An arginine on a loop, flanked by several helices, was the most distinctive residue of the site examined on the glutaredoxin domain-containing protein from Hydroidolina. The binder was an antibody Fv. All structures and binding effects described here came from computation, not from measurement.

Target sequence: MGNTLTNTSTSSTHIDEKINTNCIVVYSTTVCGFCTKAKRLMDEMGLQYSVVEIDRLSPSEGGVVSRSLTEKTNMRTVPQIFINGNLIGGYSELIALQRTGNLLRRVAECDVNCSK

Starting design: VH: DVQLQESGPSLVKPSQTLSLTCSVTGDSIARGDWSWIRKFPGNRLEYMGYVGLYGETDYNPSLKSRISITRDTSKNQYYLDLNSVTTEDTATYYCANLEEDYWGQGTLVTVSA VL: DIVLTQSPATLSVTPGNSVSLSCRASQSISYSLHWYQQKSHESPRLLIKYADERESGIPSRFRGRGRGTRFRLSINSVETEDFGMYFCQQDKNKLWTFGGGTKLEIK

This is the structural model for those sequences.
Amino acid sequence: MGNTLTNTSTSSTHIDEKINTNCIVVYSTTVCGFCTKAKRLMDEMGLQYSVVEIDRLSPSEGGVVSRSLTEKTNMRTVPQIFINGNLIGGYSELIALQRTGNLLRRVAECDVNCSK
Amino acid sequence: DVQLQESGPSLVKPSQTLSLTCSVTGDSIARGDWSWIRKFPGNRLEYMGYVGLYGETDYNPSLKSRISITRDTSKNQYYLDLNSVTTEDTATYYCANLEEDYWGQGTLVTVSA
Amino acid sequence: DIVLTQSPATLSVTPGNSVSLSCRASQSISYSLHWYQQKSHESPRLLIKYADERESGIPSRFRGRGRGTRFRLSINSVETEDFGMYFCQQDKNKLWTFGGGTKLEIK
Repeated sequence: MGNTLTNTSTSSTHIDEKINTNCIVVYSTTVCGFCTKAKRLMDEMGLQYSVVEIDRLSPSEGGVVSRSLTEKTNMRTVPQIFINGNLIGGYSELIALQRTGNLLRRVAECDVNCSK
Repeated sequence: DVQLQESGPSLVKPSQTLSLTCSVTGDSIARGDWSWIRKFPGNRLEYMGYVGLYGETDYNPSLKSRISITRDTSKNQYYLDLNSVTTEDTATYYCANLEEDYWGQGTLVTVSA
Repeated sequence: DIVLTQSPATLSVTPGNSVSLSCRASQSISYSLHWYQQKSHESPRLLIKYADERESGIPSRFRGRGRGTRFRLSINSVETEDFGMYFCQQDKNKLWTFGGGTKLEIK
């Protein structure tokens, strides 16, 4: 149901709620090539992740999310990836974790979004 | 395909405001980040700032007291205003979307008394 | 600010020989380093994203490597069309910066 009261909620609150209730959250756009690469990597590894496609949000919601993300992360680029509530970074940092064998370790430490 | 085209004066006097327009065809400026970059004599590039997906802006700190980047999505254009210019602002100015590797051809602006 | 330092400032090479261009970041930027080429009277063109990912249509003689603070662009068997300016650029933080450039010129 649409949340008439949540129109007054900050996007920062929604971001925090999303990243704390899902093991992996990817902030993305549908036309971003490196977002596609990041999703493909995680698909190939059998990881489950939640995606927010910023360019599919309404203009007002998208603007608030974009500004809140940049303020929170000091990053402008997509993808922006959170694991277990913590910012990993973008594609550069995801690949670094994969290449060092640490990506699966981070995911295994998730204590939220325990899918059955 | 996508084309970016800079327009504006080629000569500006010191202390005046440099104003440029970037006209975009083939893609909407309501999608992605749209930047201004300049190349000085001597070939150094400087990232000046951008206007984002929803109209947000951020600027190079060295310029932030003098720079304004705005957009008009109905015209599919975005703009650079650089106040209080000096001869050190003489450069070739590019509009660009770096994520997509879209660049204008560049416009030389000379600041001279 | 993240400062990118490119060296050498100028590199003279005979076509057919190979070269390596350097870019050093003032702090770690992981893989968030991109390489651009700019020929005379042209706009910059992206060659390599994320240190080592060639863009579509870029010849395989261009190869990037590095991570953290030290990055290199290699050009094997330089061709006459390769002469021009080369810039590194980082997008790790919201303030993006370019390196000072390396001019690749014919010997």

Numbering runs sequentially along each chain, not by an antibody scheme. Binder residues carry the label VH or VL, and unlabeled residues belong to the target. Each step was made from, and compared with, the best design so far, called the baseline.

## Step 1: VL Lys94His

VL Lys94 in CDR-L3 became histidine. Its original contacts were unknown because the starting design could not be placed reliably on the target. Predicted affinity increased, and the edit entered the baseline. The histidine lay against Arg76 and formed a backbone hydrogen bond with it, which probably helped anchor the loop.

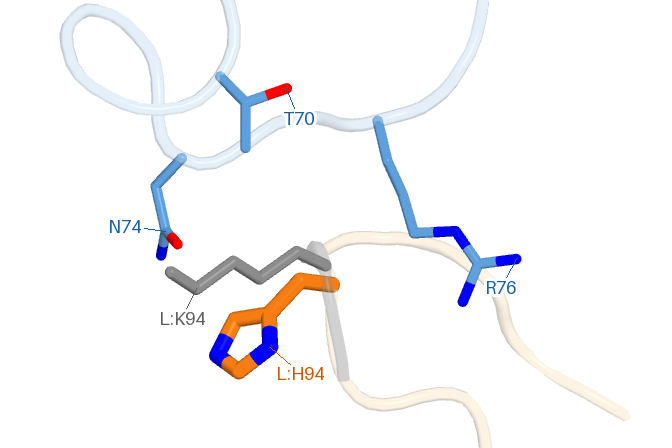
VL Lys94His near Thr70, Asn74 and Arg76, with the old side chain gray, the new one orange and target residues blue. In every panel, a dashed line is a polar contact in that particular model; the text counts only contacts that most of the models share.

## Step 2: VH Tyr54Phe and VL Ser32Tyr

VH Tyr54 in CDR-H2 hydrogen-bonded to the Ile54 backbone and rested against Ile54, Pro59, Gly62, Gly63 and Ser66. VL Ser32 in CDR-L1 hydrogen-bonded to Ser92. Changing them to phenylalanine and tyrosine was strongly disfavored by the calculation, and the baseline stood. No dependable complex emerged. Crowding at Ser92 was a plausible cause, although neither edit was isolated.

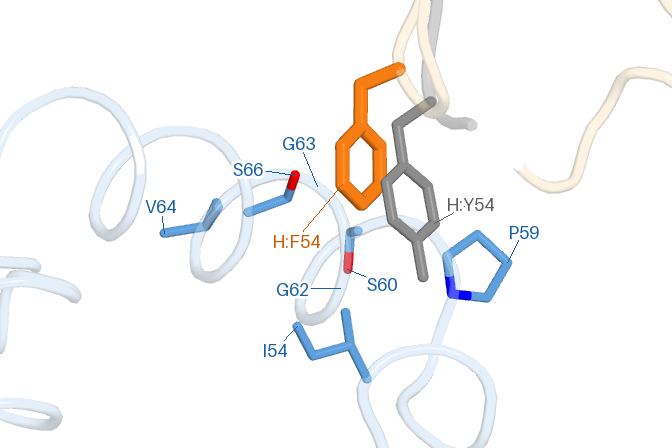
VH Tyr54Phe beside Ile54, Pro59, Gly62 and Gly63.

## Step 3: VL Asn93His

Histidine replaced VL Asn93, a CDR-L3 residue that only grazed Asn74 and Arg76. Computed binding went down sharply, and the edit was dropped. The binder's placement became uncertain, a result that such light contacts did not explain.

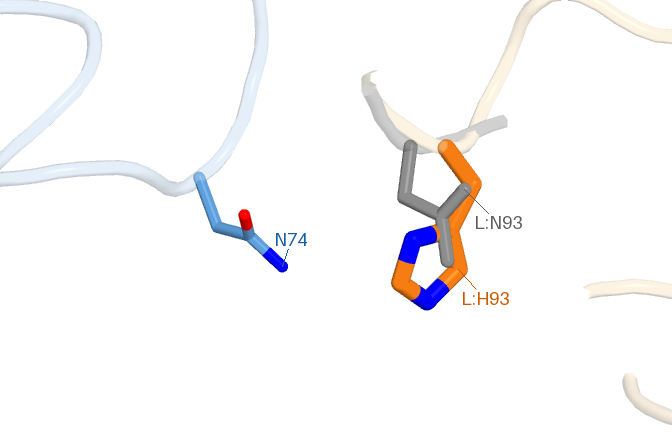
VL Asn93His beside Asn74.

## Step 4: VH Asp33Ile

VH Asp33 in CDR-H1, which formed a salt bridge with Arg76, became isoleucine. This was predicted to be severely damaging and was not kept. The model lost its defined binding mode, probably because a hydrocarbon side chain could not balance the arginine's charge.

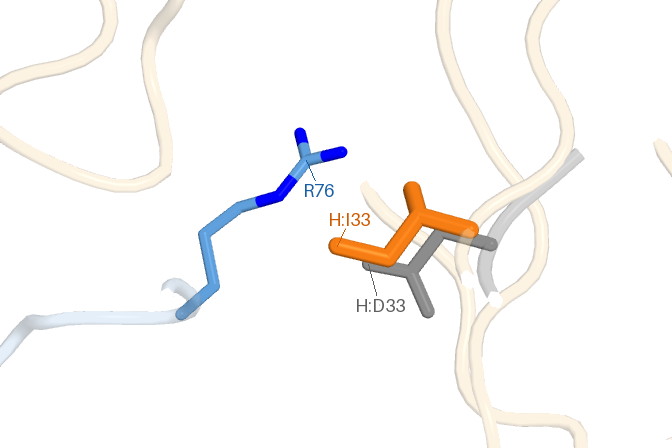
VH Asp33Ile beside Arg76.

## Step 5: VH Gly52Ala and VH Tyr54Phe

In CDR-H2, VH Gly52, which had no lasting target contact, became alanine, while VH Tyr54, bonded to the Ile54 backbone, again became phenylalanine. The calculation favored the pair, and both edits were carried forward.

The ring stayed against Ile54, Pro59, Gly62 and Gly63 but lost its hydrogen bond and the Ser66 contact. VL His94 also lost its backbone bond to Arg76. The alanine made no steady contact but may have stiffened the loop; neither edit could be credited alone. The result cast suspicion on VL Ser32Tyr in step 2.

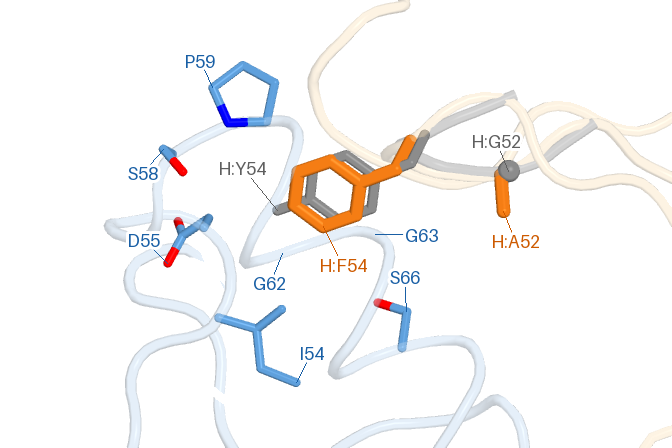
VH Gly52Ala and VH Tyr54Phe near Ile54, Pro59, Gly62 and Gly63.

## Step 6: VL Tyr50Gln and VL Asp91Pro

Glutamine replaced VL Tyr50 of CDR-L2, which nestled against Phe34, Tyr91 and Ser92, and proline replaced VL Asp91 of CDR-L3, which touched Thr77. Predicted affinity decreased greatly, so both were discarded. The interface was left unresolved. Lost aromatic packing or a loop distorted by proline could have been responsible.

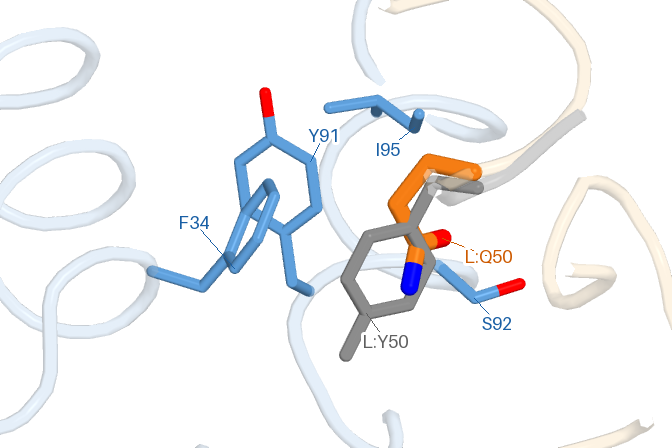
VL Tyr50Gln among Phe34, Tyr91, Ser92 and Ile95.

## Step 7: VL Tyr31Leu

VL Tyr31 in CDR-L1 made a backbone hydrogen bond to Ser92 and lay along the helix bearing Ser92, Ile95, Ala96 and Arg99. Leucine here was predicted to diminish binding markedly and was rejected. No credible docking remained, suggesting that leucine could not cover the helix as the broad ring had.

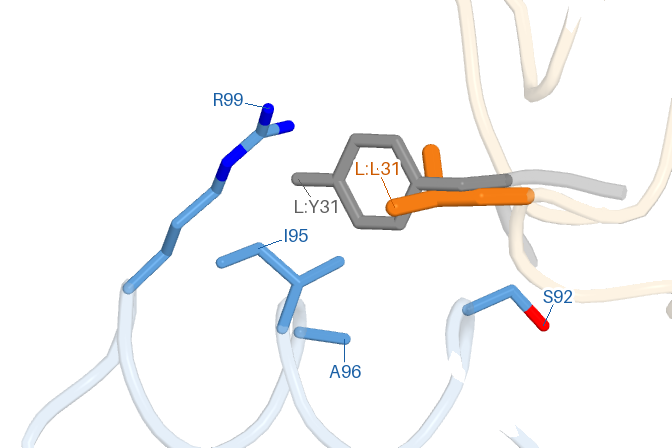
VL Tyr31Leu beside Ser92, Ile95, Ala96 and Arg99.

## Step 8: VL Ser32Thr and VL Asp91Glu

VL Ser32, hydrogen-bonded to Ser92, and VL Asp91, against Thr77, each grew by one carbon. Computed binding fell steeply, and the baseline was retained. The variant had no settled position, perhaps because one or both sites lacked room for a larger side chain.

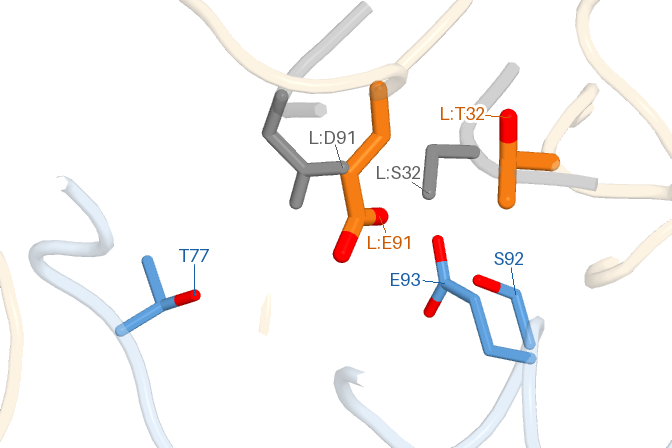
VL Ser32Thr and VL Asp91Glu with Thr77, Ser92 and Glu93.

## Step 9: VH Leu53Val

VH Leu53 in CDR-H2, in marginal contact with Asp55, was shortened to valine. The calculation heavily disfavored the edit, which was set aside. The complex could no longer be modelled with confidence. The contacts offered no explanation, though branching near the backbone may have altered the loop.

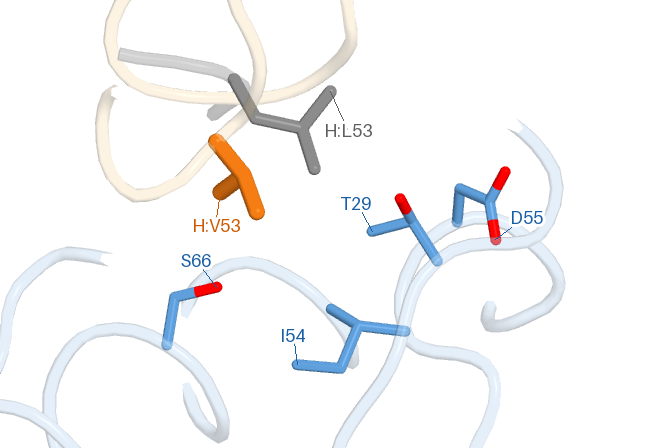
VH Leu53Val near Thr29, Ile54, Asp55 and Ser66.

## Step 10: VL Asp52Arg and VL Glu53Ala

In CDR-L2, VL Asp52 formed a salt bridge with Arg99, while VL Glu53 formed one with Lys37 and both touched and hydrogen-bonded to Tyr91. Substituting arginine and alanine was predicted to be highly damaging, and neither was kept. No reliable arrangement was found. Removing the acids and adding a positive charge near Arg99 probably spoiled the charge match.

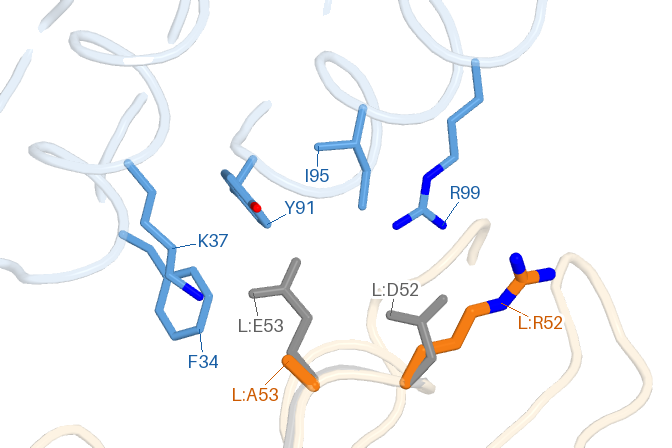
VL Asp52Arg and VL Glu53Ala with Lys37, Tyr91 and Arg99.

## Step 11: VL Tyr50Trp and VL Trp96Gln

VL Tyr50, against Phe34, Tyr91 and Ser92, became tryptophan, and VL Trp96 in CDR-L3, against Arg76 and Thr77, became glutamine. A large decrease in predicted affinity left the baseline in place. The binding geometry was indeterminate, possibly through an oversized ring at the first site or a missing ring at the second.

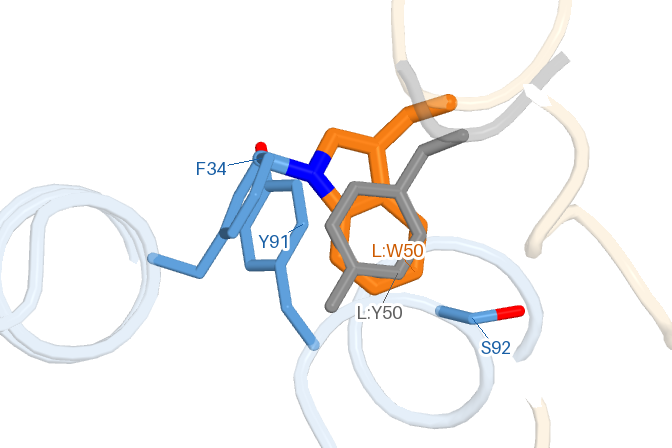
VL Tyr50Trp among Phe34, Tyr91 and Ser92.

## Step 12: VH Phe54Leu

Leucine replaced VH Phe54, which covered Ile54, Pro59, Gly62 and Gly63. Computed binding went far down, and phenylalanine was retained. The variant did not dock convincingly. Glycines expose a helix's backbone, and that shallow surface probably suited a flat ring better than a branched chain.

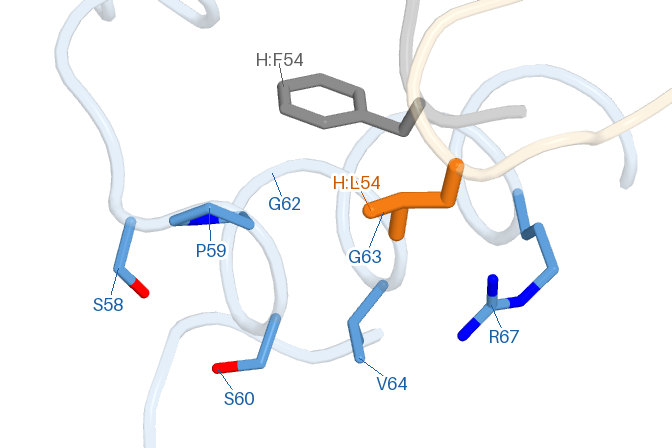
VH Phe54Leu beside Pro59, Gly62 and Gly63.

## Step 13: VH Asp33Leu and VH Phe54Met

VH Asp33, only brushing Arg76 in this baseline, became leucine, and VH Phe54, on the patch around Pro59, became methionine. The pair was predicted to diminish binding severely and was dropped. No trustworthy contacts could be read. Loss of the acid or the ring might each have sufficed, as steps 4 and 12 suggested.

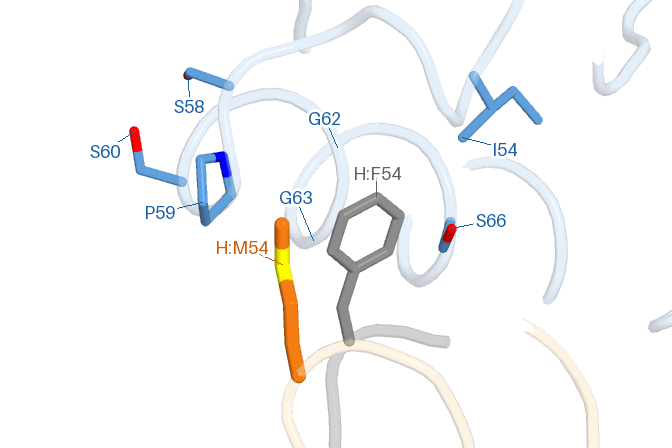
VH Phe54Met beside Ile54, Pro59, Gly62 and Gly63.

## Step 14: VH Phe54His and VL His94Arg

VH Phe54, on the same patch, became histidine, and VL His94, which hydrogen-bonded to Asn74 and leaned on Arg76, became arginine. Together the edits were predicted to boost binding, and they joined the baseline.

VH His54 preserved the ring's contacts. VL Arg94 lay against Thr70 and Asn74, formed a salt bridge with Glu71 and made a backbone-to-backbone hydrogen bond with Asn74. The new charge pair was a plausible contributor, but the edits were not tested separately.

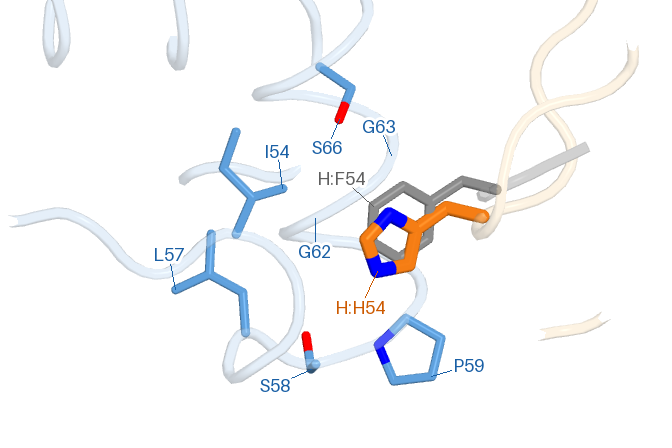
VH Phe54His beside Ile54, Pro59, Gly62 and Gly63.

## Step 15: VL Ser30Arg and VL Tyr50Thr

Arginine replaced VL Ser30 of CDR-L1, which hydrogen-bonded to Ser92 and touched Glu93, and threonine replaced VL Tyr50 against Phe34, Tyr91 and Ser92. The combination was strongly disfavored by the calculation and not adopted. Like the other variants lacking VL Tyr50, it had no well-defined interface. This hinted that the tyrosine mattered, though it was never edited alone.

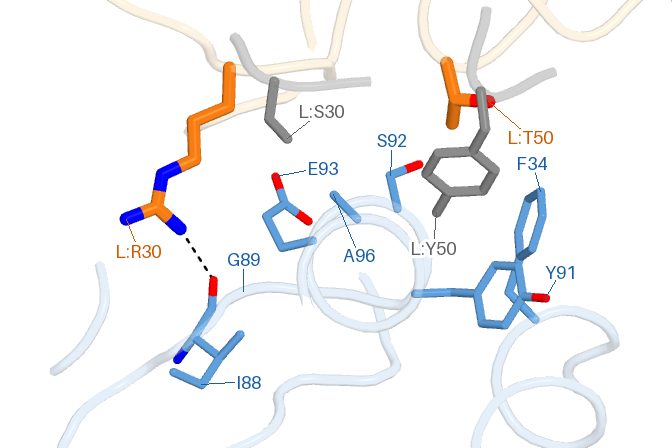
VL Ser30Arg and VL Tyr50Thr with Phe34, Tyr91, Ser92 and Glu93.

## Step 16: VL Ser30Thr and VL Ser32Gly

VL Ser30 and VL Ser32, both hydrogen-bonded to Ser92, became threonine and glycine. The edits were predicted to be tolerated, with computed binding about level, and the baseline stayed unchanged. VL Thr30 touched and hydrogen-bonded to Glu93, VL Gly32 kept the backbone bond to Ser92, and VL Arg94 gained a hydrogen bond to Asn74. The new bonds may have offset those lost to Ser92.

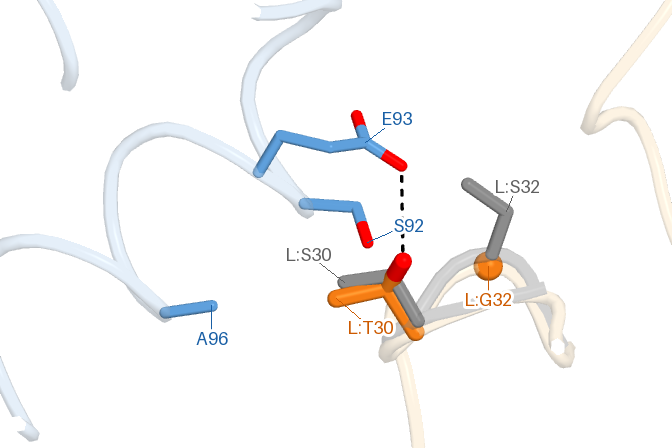
VL Ser30Thr and VL Ser32Gly near Ser92, Glu93 and Ala96.

## Step 17: VH Tyr50Asp and VL Arg94Ile

VH Tyr50 in CDR-H2, resting against Arg76, became aspartate, and VL Arg94, engaging Thr70, Glu71 and Asn74, became isoleucine. Predicted affinity decreased sharply, and both edits were discarded. The binder's orientation was no longer clear. Losing the ring beside Arg76, the salt bridge to Glu71, or both was the likely cause.

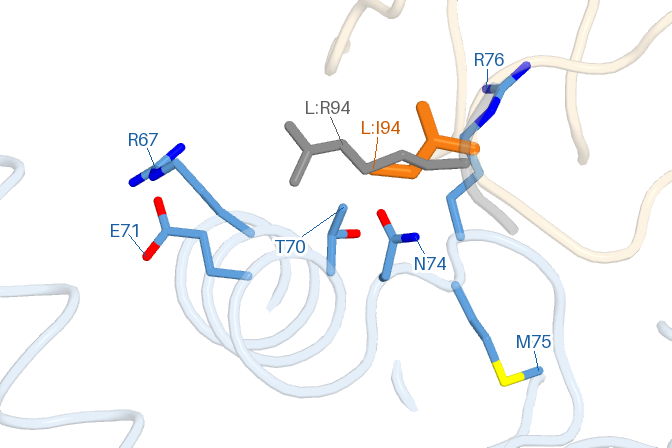
VL Arg94Ile near Thr70, Glu71, Asn74 and Arg76.

## The final design

The best design was that of step 14, which differed from the start by VH Gly52Ala, VH Tyr54His and VL Lys94Arg. Its predicted binding was far better than the starting design's, and its interface was modelled with moderate confidence.

Final design: VH: DVQLQESGPSLVKPSQTLSLTCSVTGDSIARGDWSWIRKFPGNRLEYMGYVALHGETDYNPSLKSRISITRDTSKNQYYLDLNSVTTEDTATYYCANLEEDYWGQGTLVTVSA VL: DIVLTQSPATLSVTPGNSVSLSCRASQSISYSLHWYQQKSHESPRLLIKYADERESGIPSRFRGRGRGTRFRLSINSVETEDFGMYFCQQDKNRLWTFGGGTKLEIK

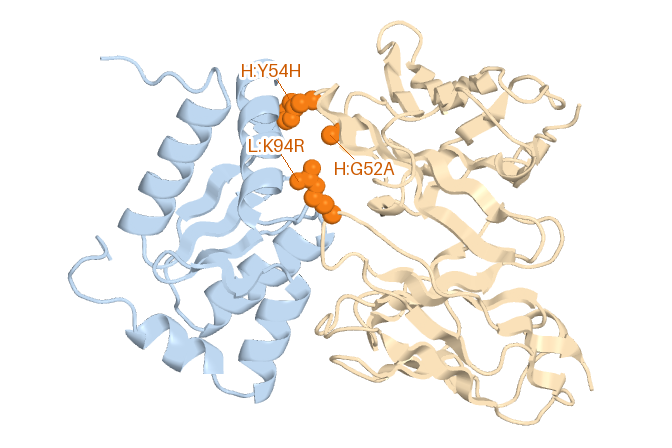
The final complex, with the target pale blue, the binder pale orange and side chains that differ from the start as orange spheres.

## What the target wants from a binder

The predictions favored surrounding Arg76 with an acid at VH 33, aromatic packing from VH Tyr50 and VL Trp96, and a hydrogen bond from framework VH Tyr47. The patch of Ile54, Pro59, Gly62 and Gly63 suited a flat ring at VH 54. The surface formed by Phe34 and the helix from Tyr91 to Arg99 was covered by tyrosines at VL 31 and VL 50, with a small residue at VL 32 making a backbone bond to Ser92. Complementary charges completed the favored interface: VL Asp52 with Arg99, VL Glu53 with Lys37, VL Lys92 with Glu93 and VL Arg94 with Glu71.

Single edits argued against aliphatic replacements at VH 33, VH 54 and VL 31, and against VH Leu53Val and VL Asn93His despite the slight contacts there. With less certainty, because the edits came in pairs, the predictions also favored keeping VL 32 small, leaving VL Tyr50 and VL Asp91 unchanged, and preserving the CDR-L2 acids.